# Fitting a nanobody to the helical face of bL17

A phenylalanine lay on a helix of large ribosomal subunit protein bL17, beside two valines, in a nonpolar patch bordered by charged side chains. That surface was our target, and we'll follow a series of nanobody variants against it. All the structures and binding outcomes here came from computation, and none was measured.

The target sequence: MRHRNGLRKLNRTSSHRLAMFRNLTNSLLEHEIIKTTLPKAKELRRVVEPVITLGKNPTLASKRLAFDRLRNRENVVKIFSELGPRYQNRNGGYLRILKCGFRKGDNAPMAIVELLDRSEANNDIVNIAE

The starting nanobody: QVQLQESGGGLVQAGGSLRLSCAASGYSVSDSANGWYRQAPGKEREFVAAINRNGRPHYADSVKGRFTISRDNAKNTVYLQMNSLKPEDTAVYYCAAVRFEGDELQIYWGQGTQVTVSS

This is the structural model for those sequences.
């Protein structure tokens, strides 16, 4: 059976999508609860959880990769000082996604994304419009 | 030149209290995330408490309500007040600082202080 040639270098459209998910990731890490469209929420889980996992075992490589993924110093500090250690005993499953109706105008399905065991300091929901 | 020195560990009866201190030099504790971690023999180091740059504390579920992290910016020192101690709190307690220096994230550890809780 032939292997598919699946992986190509990113193009401009893929780079825009990567930047959007970086912004969503940084917002989720900062606020620990955000509101976005359901499709973005599902993809965000796949993007964010590996980043949090980097904080569980701090190495030169994991520190650099976290910064490359986030480009946000405060969130990188949070990854290694709080979030990695917070979920040390979990293998994935750091996020919860809750469906929460539809957006006016385009009727897009919406969801709340939150980190489990949230910090008491960031209980306000942030609506991230794209 | 960053150095962290823990003190205040020792032997204490269950139900007792200890206050750990982490004297920092080479940086300002107000400009860093600072935390306490502990390691019992044969186990991985685990998170106990952290205080971020804005001064907000966070705690592991196992110590919530019993332990309090704080800092004194004038003395450049981070504290862990440990109340209602249990034998399962027995561990070496480490303080740590997580901060950027230039473009690199640095994690600095103290030498650790032993806390032993007897029943």
């Amino acid at each position: 059976m032939r292997h598919r040639n699946g992986l190509r270098k990113l193009n401009r459209t893929s780079s825009h999508r990567l930047a959007m998910f970086r912004n969503l990731t940084n917002s989720l890490l900062e606020h620990e609860i955000i509101k976005t469209t359901l499709p973005k929420a599902k993809e965000l889980r796949r993007v964010v959880e590996p980043v949090i996992t980097l904080g569980k075992n701090p190495t030169l490589a994991s520190k650099r990769l976290a910064f490359d993924r986030l480009r946000n110093r405060e969130n990188v500090v949070k990854i290694f000082s709080e979030l990695g250690p917070r979920y040390q005993n979990r293998n994935g499953g750091y996020l919860r996604i809750l469906k929460c109706g539809f957006r006016k105008g385009d009727n897009a399905p919406m969801a709340i994304v939150e980190l489990l065991d949230r910090s008491e300091a960031n209980n306000d929901i942030v609506n991230i419009a794209e | 030149q960053v150095q962290l020195q823990e003190s205040g560990g020792g032997l204490v009866q269950a139900g007792g209290s200890l206050r750990l201190s982490c004297a920092a030099s080479g940086y300002s504790v107000s400009d860093s995330a600072n935390g306490w971690y502990r390691q019992a023999p044969g186990k991985e180091r685990e998170f106990v408490a952290a205080i971020n740059r804005n001064g907000r504390p966070h705690y592991a579920d196992s110590v919530k309500g019993r332990f309090t992290i704080s800092r004194d910016n004038a003395k450049n020192t981070v504290y862990l007040q440990m109340n209602s101690l249990k034998p399962e709190d027995t561990a070496v307690y480490y303080c740590a600082a997580v901060r950027f220096e230039g473009d690199e994230l640095q994690i600095y550890w103290g030498q650790g202080t032993q806390v032993t809780v007897s029943s």

Numbering ran sequentially along each chain, with no antibody scheme. Each step changed the binder and was compared with the reference, meaning the best design up to that point.

## The valine patch and the neighbouring loops

The first step changed R to P at position 53, V to L at position 98 and F to Y at position 100. In CDR2, R53 had formed a salt bridge with target E74. In CDR3, V98 had rested on target V77 and S81, and F100 on target R73, V76 and V77. Predicted affinity decreased sharply, and no reliable bound structure emerged. Proline may have distorted its loop, or leucine crowded the helix, but their effects could not be separated.

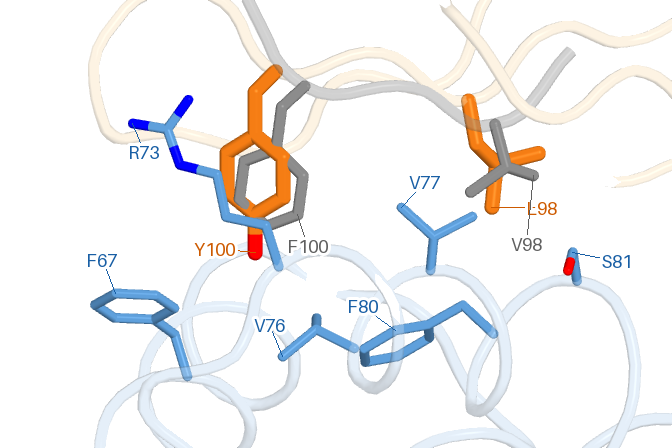
F to Y at position 100 and V to L at position 98, with old side chains gray, new ones orange, and target F67, R73, V76, V77, F80 and S81 blue. The close-ups each come from a single predicted structure, whose polar contacts are dashed; the text follows the consensus of the predictions, so the two can differ.

Next came A to K at position 50, V to Y at position 98 and F to S at position 100. Binder A50 had grazed target S81 and E82, while the other two covered the valine patch. The predicted effect was strongly negative, leaving the binder's placement uncertain. Plausibly, two small sites were overfilled just as an aromatic contact was removed.

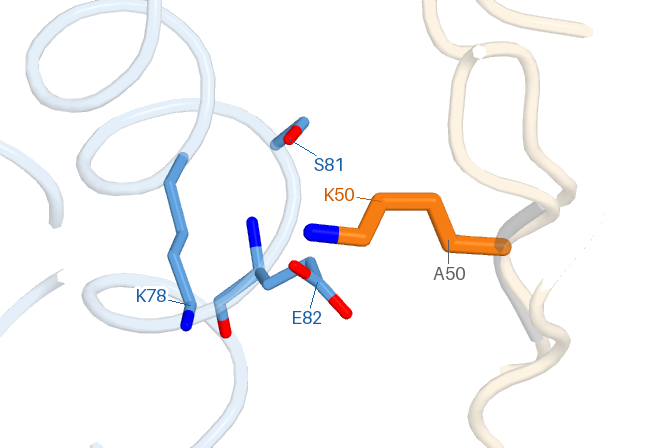
A to K at position 50, laid onto the reference pose near target K78, S81 and E82.

Step three combined N to D at position 52, P to T at position 57 and F to Y at position 100. Only F100 had made steady contact, with target R73, V76 and V77. Predicted affinity increased, and this design became the reference. Binder Y100 kept the same partners, T57 brushed target S119, and D52 made no lasting contact. Tyrosine's ring and hydroxyl may suit a nonpolar patch with a charged rim, though no single change could take the credit.

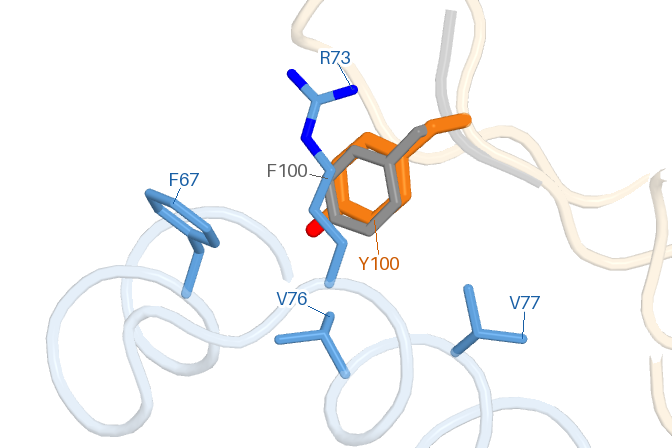
F to Y at position 100, beside target F67, R73, V76 and V77.

Then, in CDR1, came N to H at position 34, where the asparagine had no steady partner on the target. This was predicted to boost binding, and it was carried into the reference. The histidine had no steady partner either, so the contacts did not explain the gain.

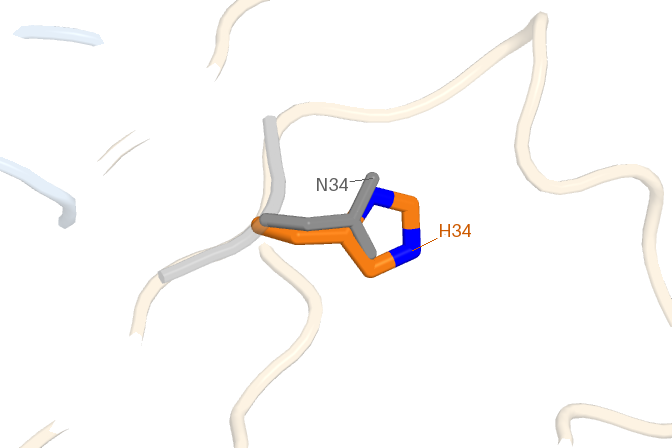
N to H at position 34, with no target residue near enough to draw.

## The phenylalanine patch and the acidic rim

Step five changed I to A at position 107. This CDR3 isoleucine had nestled against target P58, K63 and F80. Predicted affinity decreased steeply, with no dependable pose. Proline, phenylalanine and the hydrocarbon stem of lysine offer a greasy surface, and alanine was probably too short to cover it.

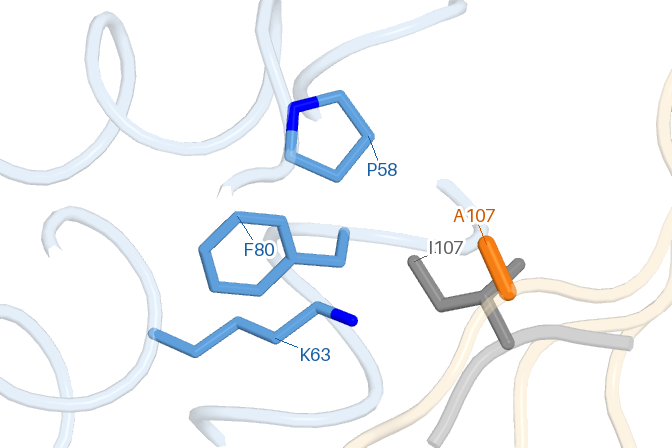
I to A at position 107, facing target P58, K63 and F80.

What about D to S at position 52, where the aspartate had made no consistent contact? Predicted affinity was essentially unchanged, and the reference kept D52. The serine lightly touched target E82, while binder H58 stopped resting on target S119. Apparently the negative charge was dispensable.

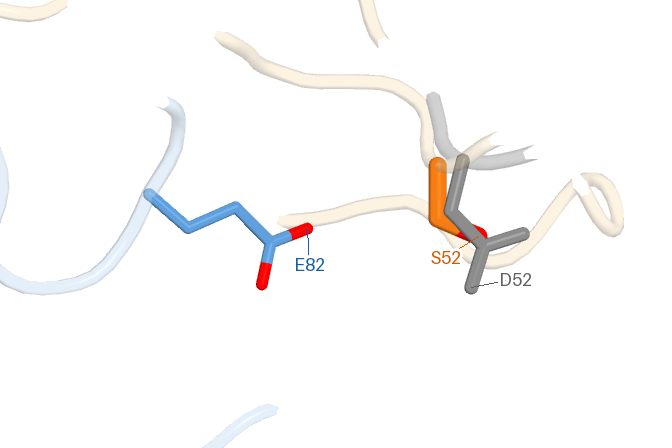
D to S at position 52, near target E82.

Step seven brought A to V at position 50, R to W at position 53 and I to T at position 107. In the reference, A50 lay against target E82, R53 paired with target E74, and I107 covered the phenylalanine patch. The predicted effect was negative. Valine met target S81 and E82, and tryptophan met target E74 and V77, but threonine only skimmed target K63. Binder R56 gained a hydrogen bond to the backbone of target E30. Meanwhile, framework Y37 lost its hold on target S81 and P85, and binder D52 approached the similarly charged target E82. The new contacts seemingly fell short of repaying these costs.

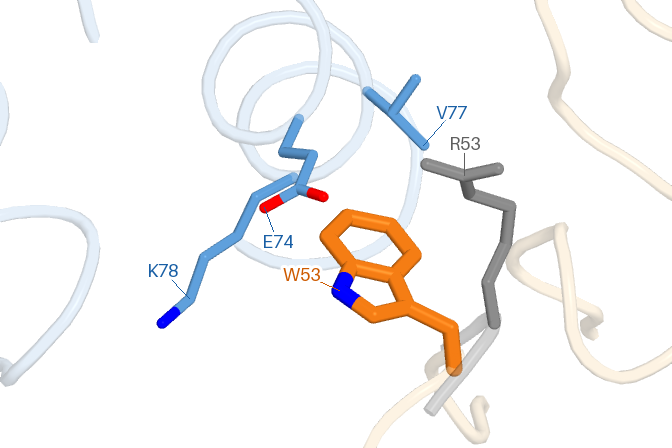
R to W at position 53, with target E74, V77 and K78.

The following step changed D to N at position 52, R to K at position 53 and Y to F at position 100. Binder D52 had lacked a steady partner, R53 had bridged to target E74, and Y100 had lain across target R73, V76 and V77. Together they were predicted to diminish binding. Lysine preserved the bridge, and phenylalanine also reached target F67. Binder H58 gained a hydrogen bond to target E82, while binder L105 picked up target V76 but lost its backbone hydrogen bond to target K63. Two changes from step three had been undone, hinting that at least one mattered, although the lysine clouded that comparison.

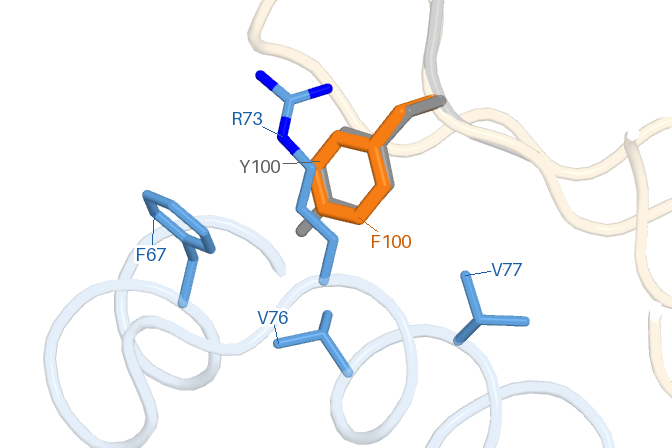
Y to F at position 100, among target F67, R73, V76 and V77.

Step nine was L to Q at position 105. Besides its backbone hydrogen bond, this leucine had pressed against target K63, V77 and F80. A large decrease in predicted affinity followed, and the binder could not be placed with confidence. Glutamine is roughly leucine's size, so the likely problem was a polar amide on a nonpolar surface.

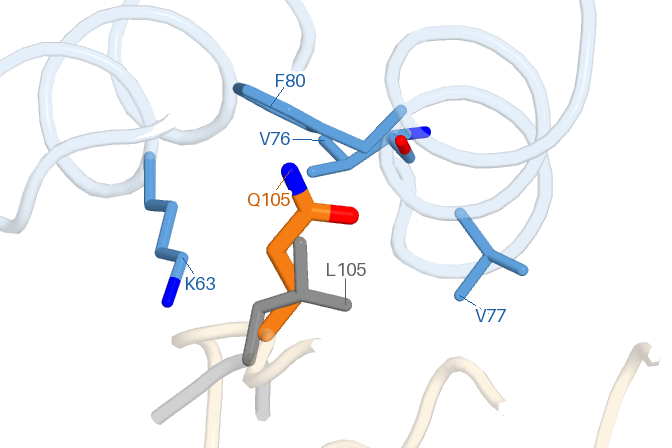
L to Q at position 105, laid onto the reference pose by target K63, V76, V77 and F80.

Then came A to Y at position 33, D to E at position 103 and I to Q at position 107. Binder A33 had just reached target V77 and S81, D103 had formed a salt bridge with target R73, and I107 had sat on target P58, K63 and F80. The combination was predicted to diminish binding greatly. Tyrosine settled against target V77, K78 and S81, and CDR2 gained contacts with target D117 and E120. But binder E103 and Q107 made only glancing contact, and L105 lost its backbone hydrogen bond. A loosened CDR3 probably outweighed the additions.

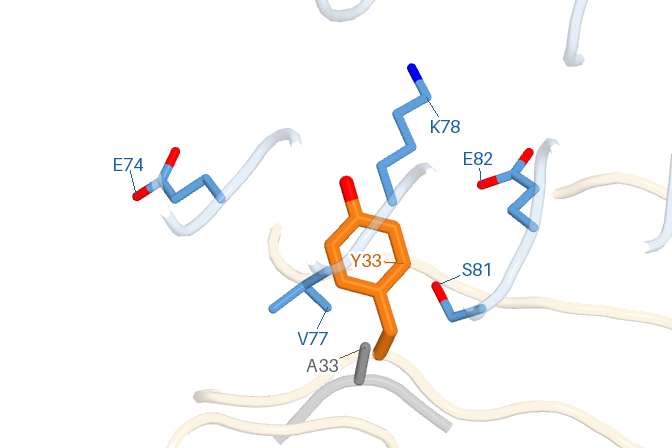
A to Y at position 33, alongside target E74, V77, K78, S81 and E82.

## The helix end and the adjoining loop

Step eleven changed H to Y at position 58. This CDR2 histidine had hydrogen-bonded to target R86 and leaned on target R86, R118 and S119. The predicted effect was large and negative. Tyrosine lay against target P85 and R86 without that bond, and the whole binder shifted. Its Y37 left target S81 and P85 for P58, and its A50 lost target E82. Perhaps the longer side chain could not reproduce histidine's bonding geometry.

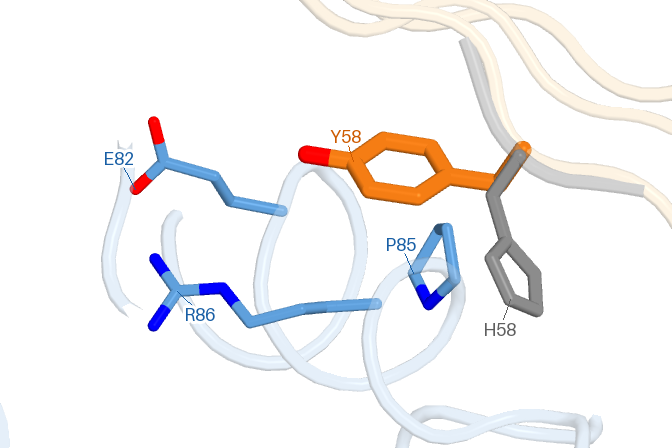
H to Y at position 58, with the old binder laid onto the new pose near target E82, P85 and R86.

## Across the CDR3 footprint

Step twelve combined A to V at position 50, Y to R at position 100 and I to T at position 107. The old residues had rested, respectively, on target E82, on target R73 and the valines, and on the phenylalanine patch. Predicted affinity decreased drastically, with no trustworthy pose. Step seven, which shared two of these changes, had suffered less. That cast suspicion on placing arginine beside target R73, though the two variants also differed at position 53.

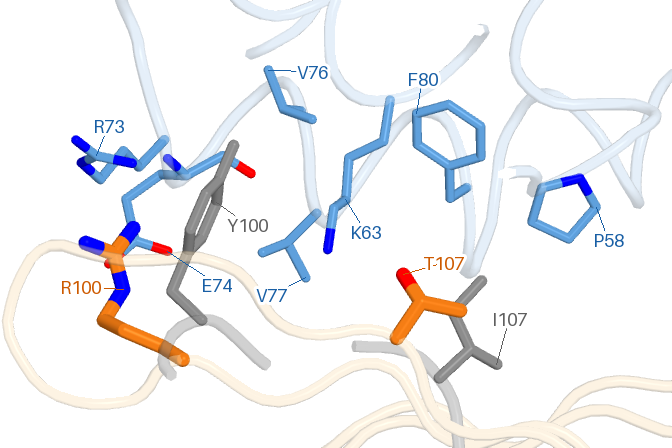
Y to R at position 100 and I to T at position 107, with target P58, K63, R73, E74, V76, V77 and F80.

Next were S to A at position 32, V to I at position 98 and E to D at position 104. Binder S32 had made no steady contact, V98 had touched target V77 and S81, and E104 had formed a salt bridge with target R64. The predicted effect was strongly negative, and the bound arrangement was unresolved. Even conservative changes alter reach: isoleucine may have been too bulky, or aspartate too short.

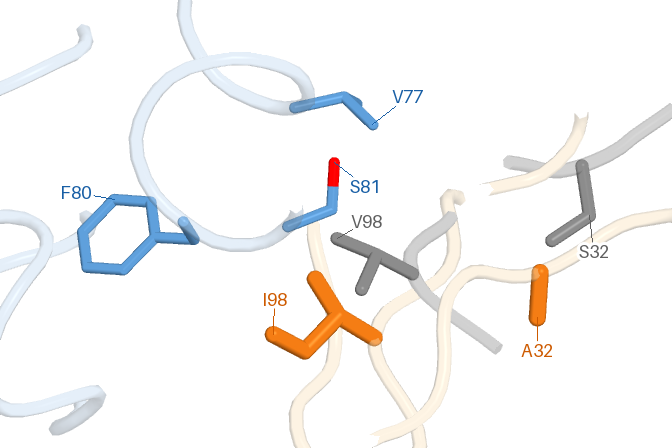
V to I at position 98 and S to A at position 32, with target V77, F80 and S81.

Step fourteen changed A to G at position 50, E to T at position 104 and I to V at position 107. Their partners on the target had been E82, R64 and the phenylalanine patch, respectively. This set was predicted to diminish binding severely, and it gave no reliable structure. Trimming two packing side chains while removing a salt bridge may have had a cumulative cost.

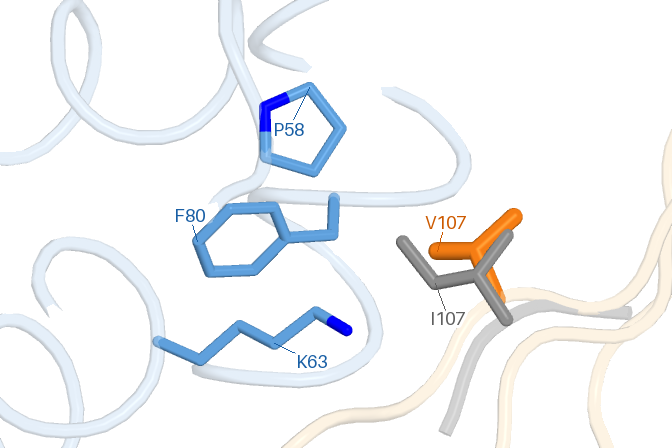
I to V at position 107, laid onto the reference pose against target P58, K63 and F80.

Another step made three changes: R to T at position 53, T to V at position 57 and D to S at position 103. Binder R53 and D103 had formed salt bridges with target E74 and R73, and T57 had brushed target S119. The predicted effect was about neutral, so the reference stood. Binder T53 had no steady contact, while V57 and S103 only grazed target S119 and R73. Both bridges were gone, suggesting that they contributed little, as is common for ion pairs exposed to water.

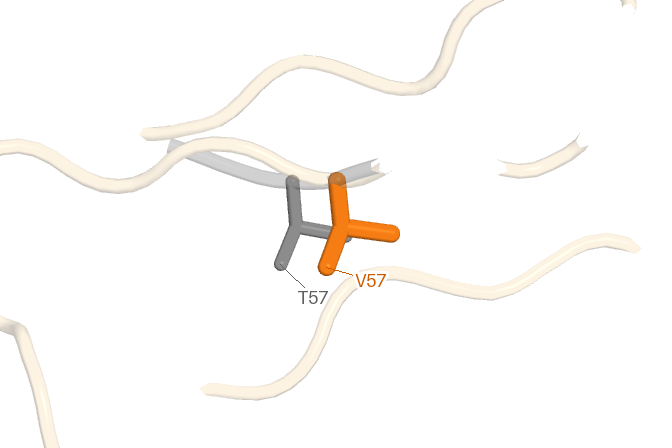
T to V at position 57, with no target residue close enough to show.

Step sixteen changed V to T at position 98, where valine had sat against target V77 and S81. Predicted affinity decreased sharply, and no convincing pose remained. Threonine has nearly valine's shape but swaps a methyl for a hydroxyl, so the likely cost was burying a polar group without a suitable partner.

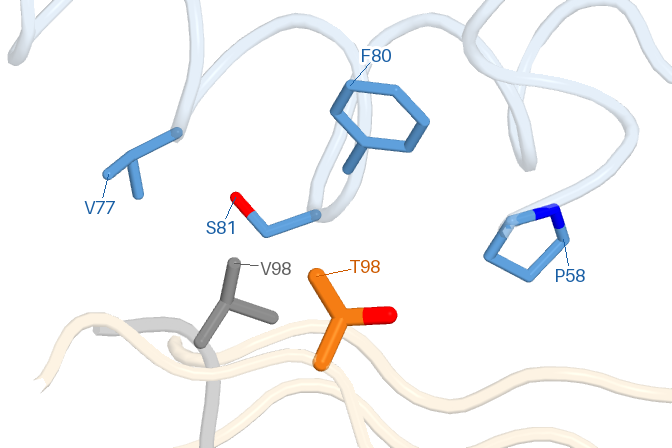
V to T at position 98, near target P58, V77, F80 and S81.

## The interface as a whole

The best design was the reference from step four. It carried N to H at position 34, N to D at position 52, P to T at position 57 and F to Y at position 100. Its predicted affinity was far above the start's, and its interface was modelled with confidence.

Its sequence: QVQLQESGGGLVQAGGSLRLSCAASGYSVSDSAHGWYRQAPGKEREFVAAIDRNGRTHYADSVKGRFTISRDNAKNTVYLQMNSLKPEDTAVYYCAAVRYEGDELQIYWGQGTQVTVSS

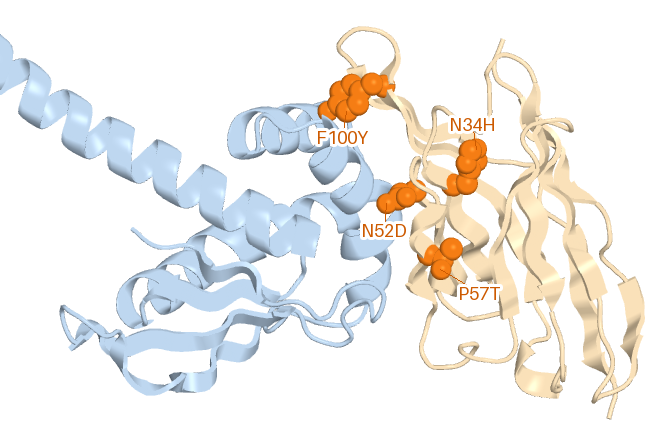
The whole final complex, with the target pale blue, the binder pale orange and the side chains that differ from the start as orange spheres.

So what did this target want? The predictions favored a nonpolar CDR3 surface over target V77, F80, K63 and P58, made of binder V98, L105 and I107. Single changes argued against polar side chains at 98 and 105, and against a small one at 107. They also favored histidine over tyrosine at binder position 58, where it hydrogen-bonded to target R86.

Less directly, the predictions favored an aromatic residue at binder position 100, alanine at 50, and glutamate at 104 opposite target R64, though these were only changed in combination. Framework Y37 and F47 covered target P85 but were never varied, and binder H34 helped for no visible reason. Binder positions 52, 53, 57 and 103 appeared more forgiving. Above all, the predictions favored keeping the central nonpolar fit intact over trading it for extra contacts around the rim.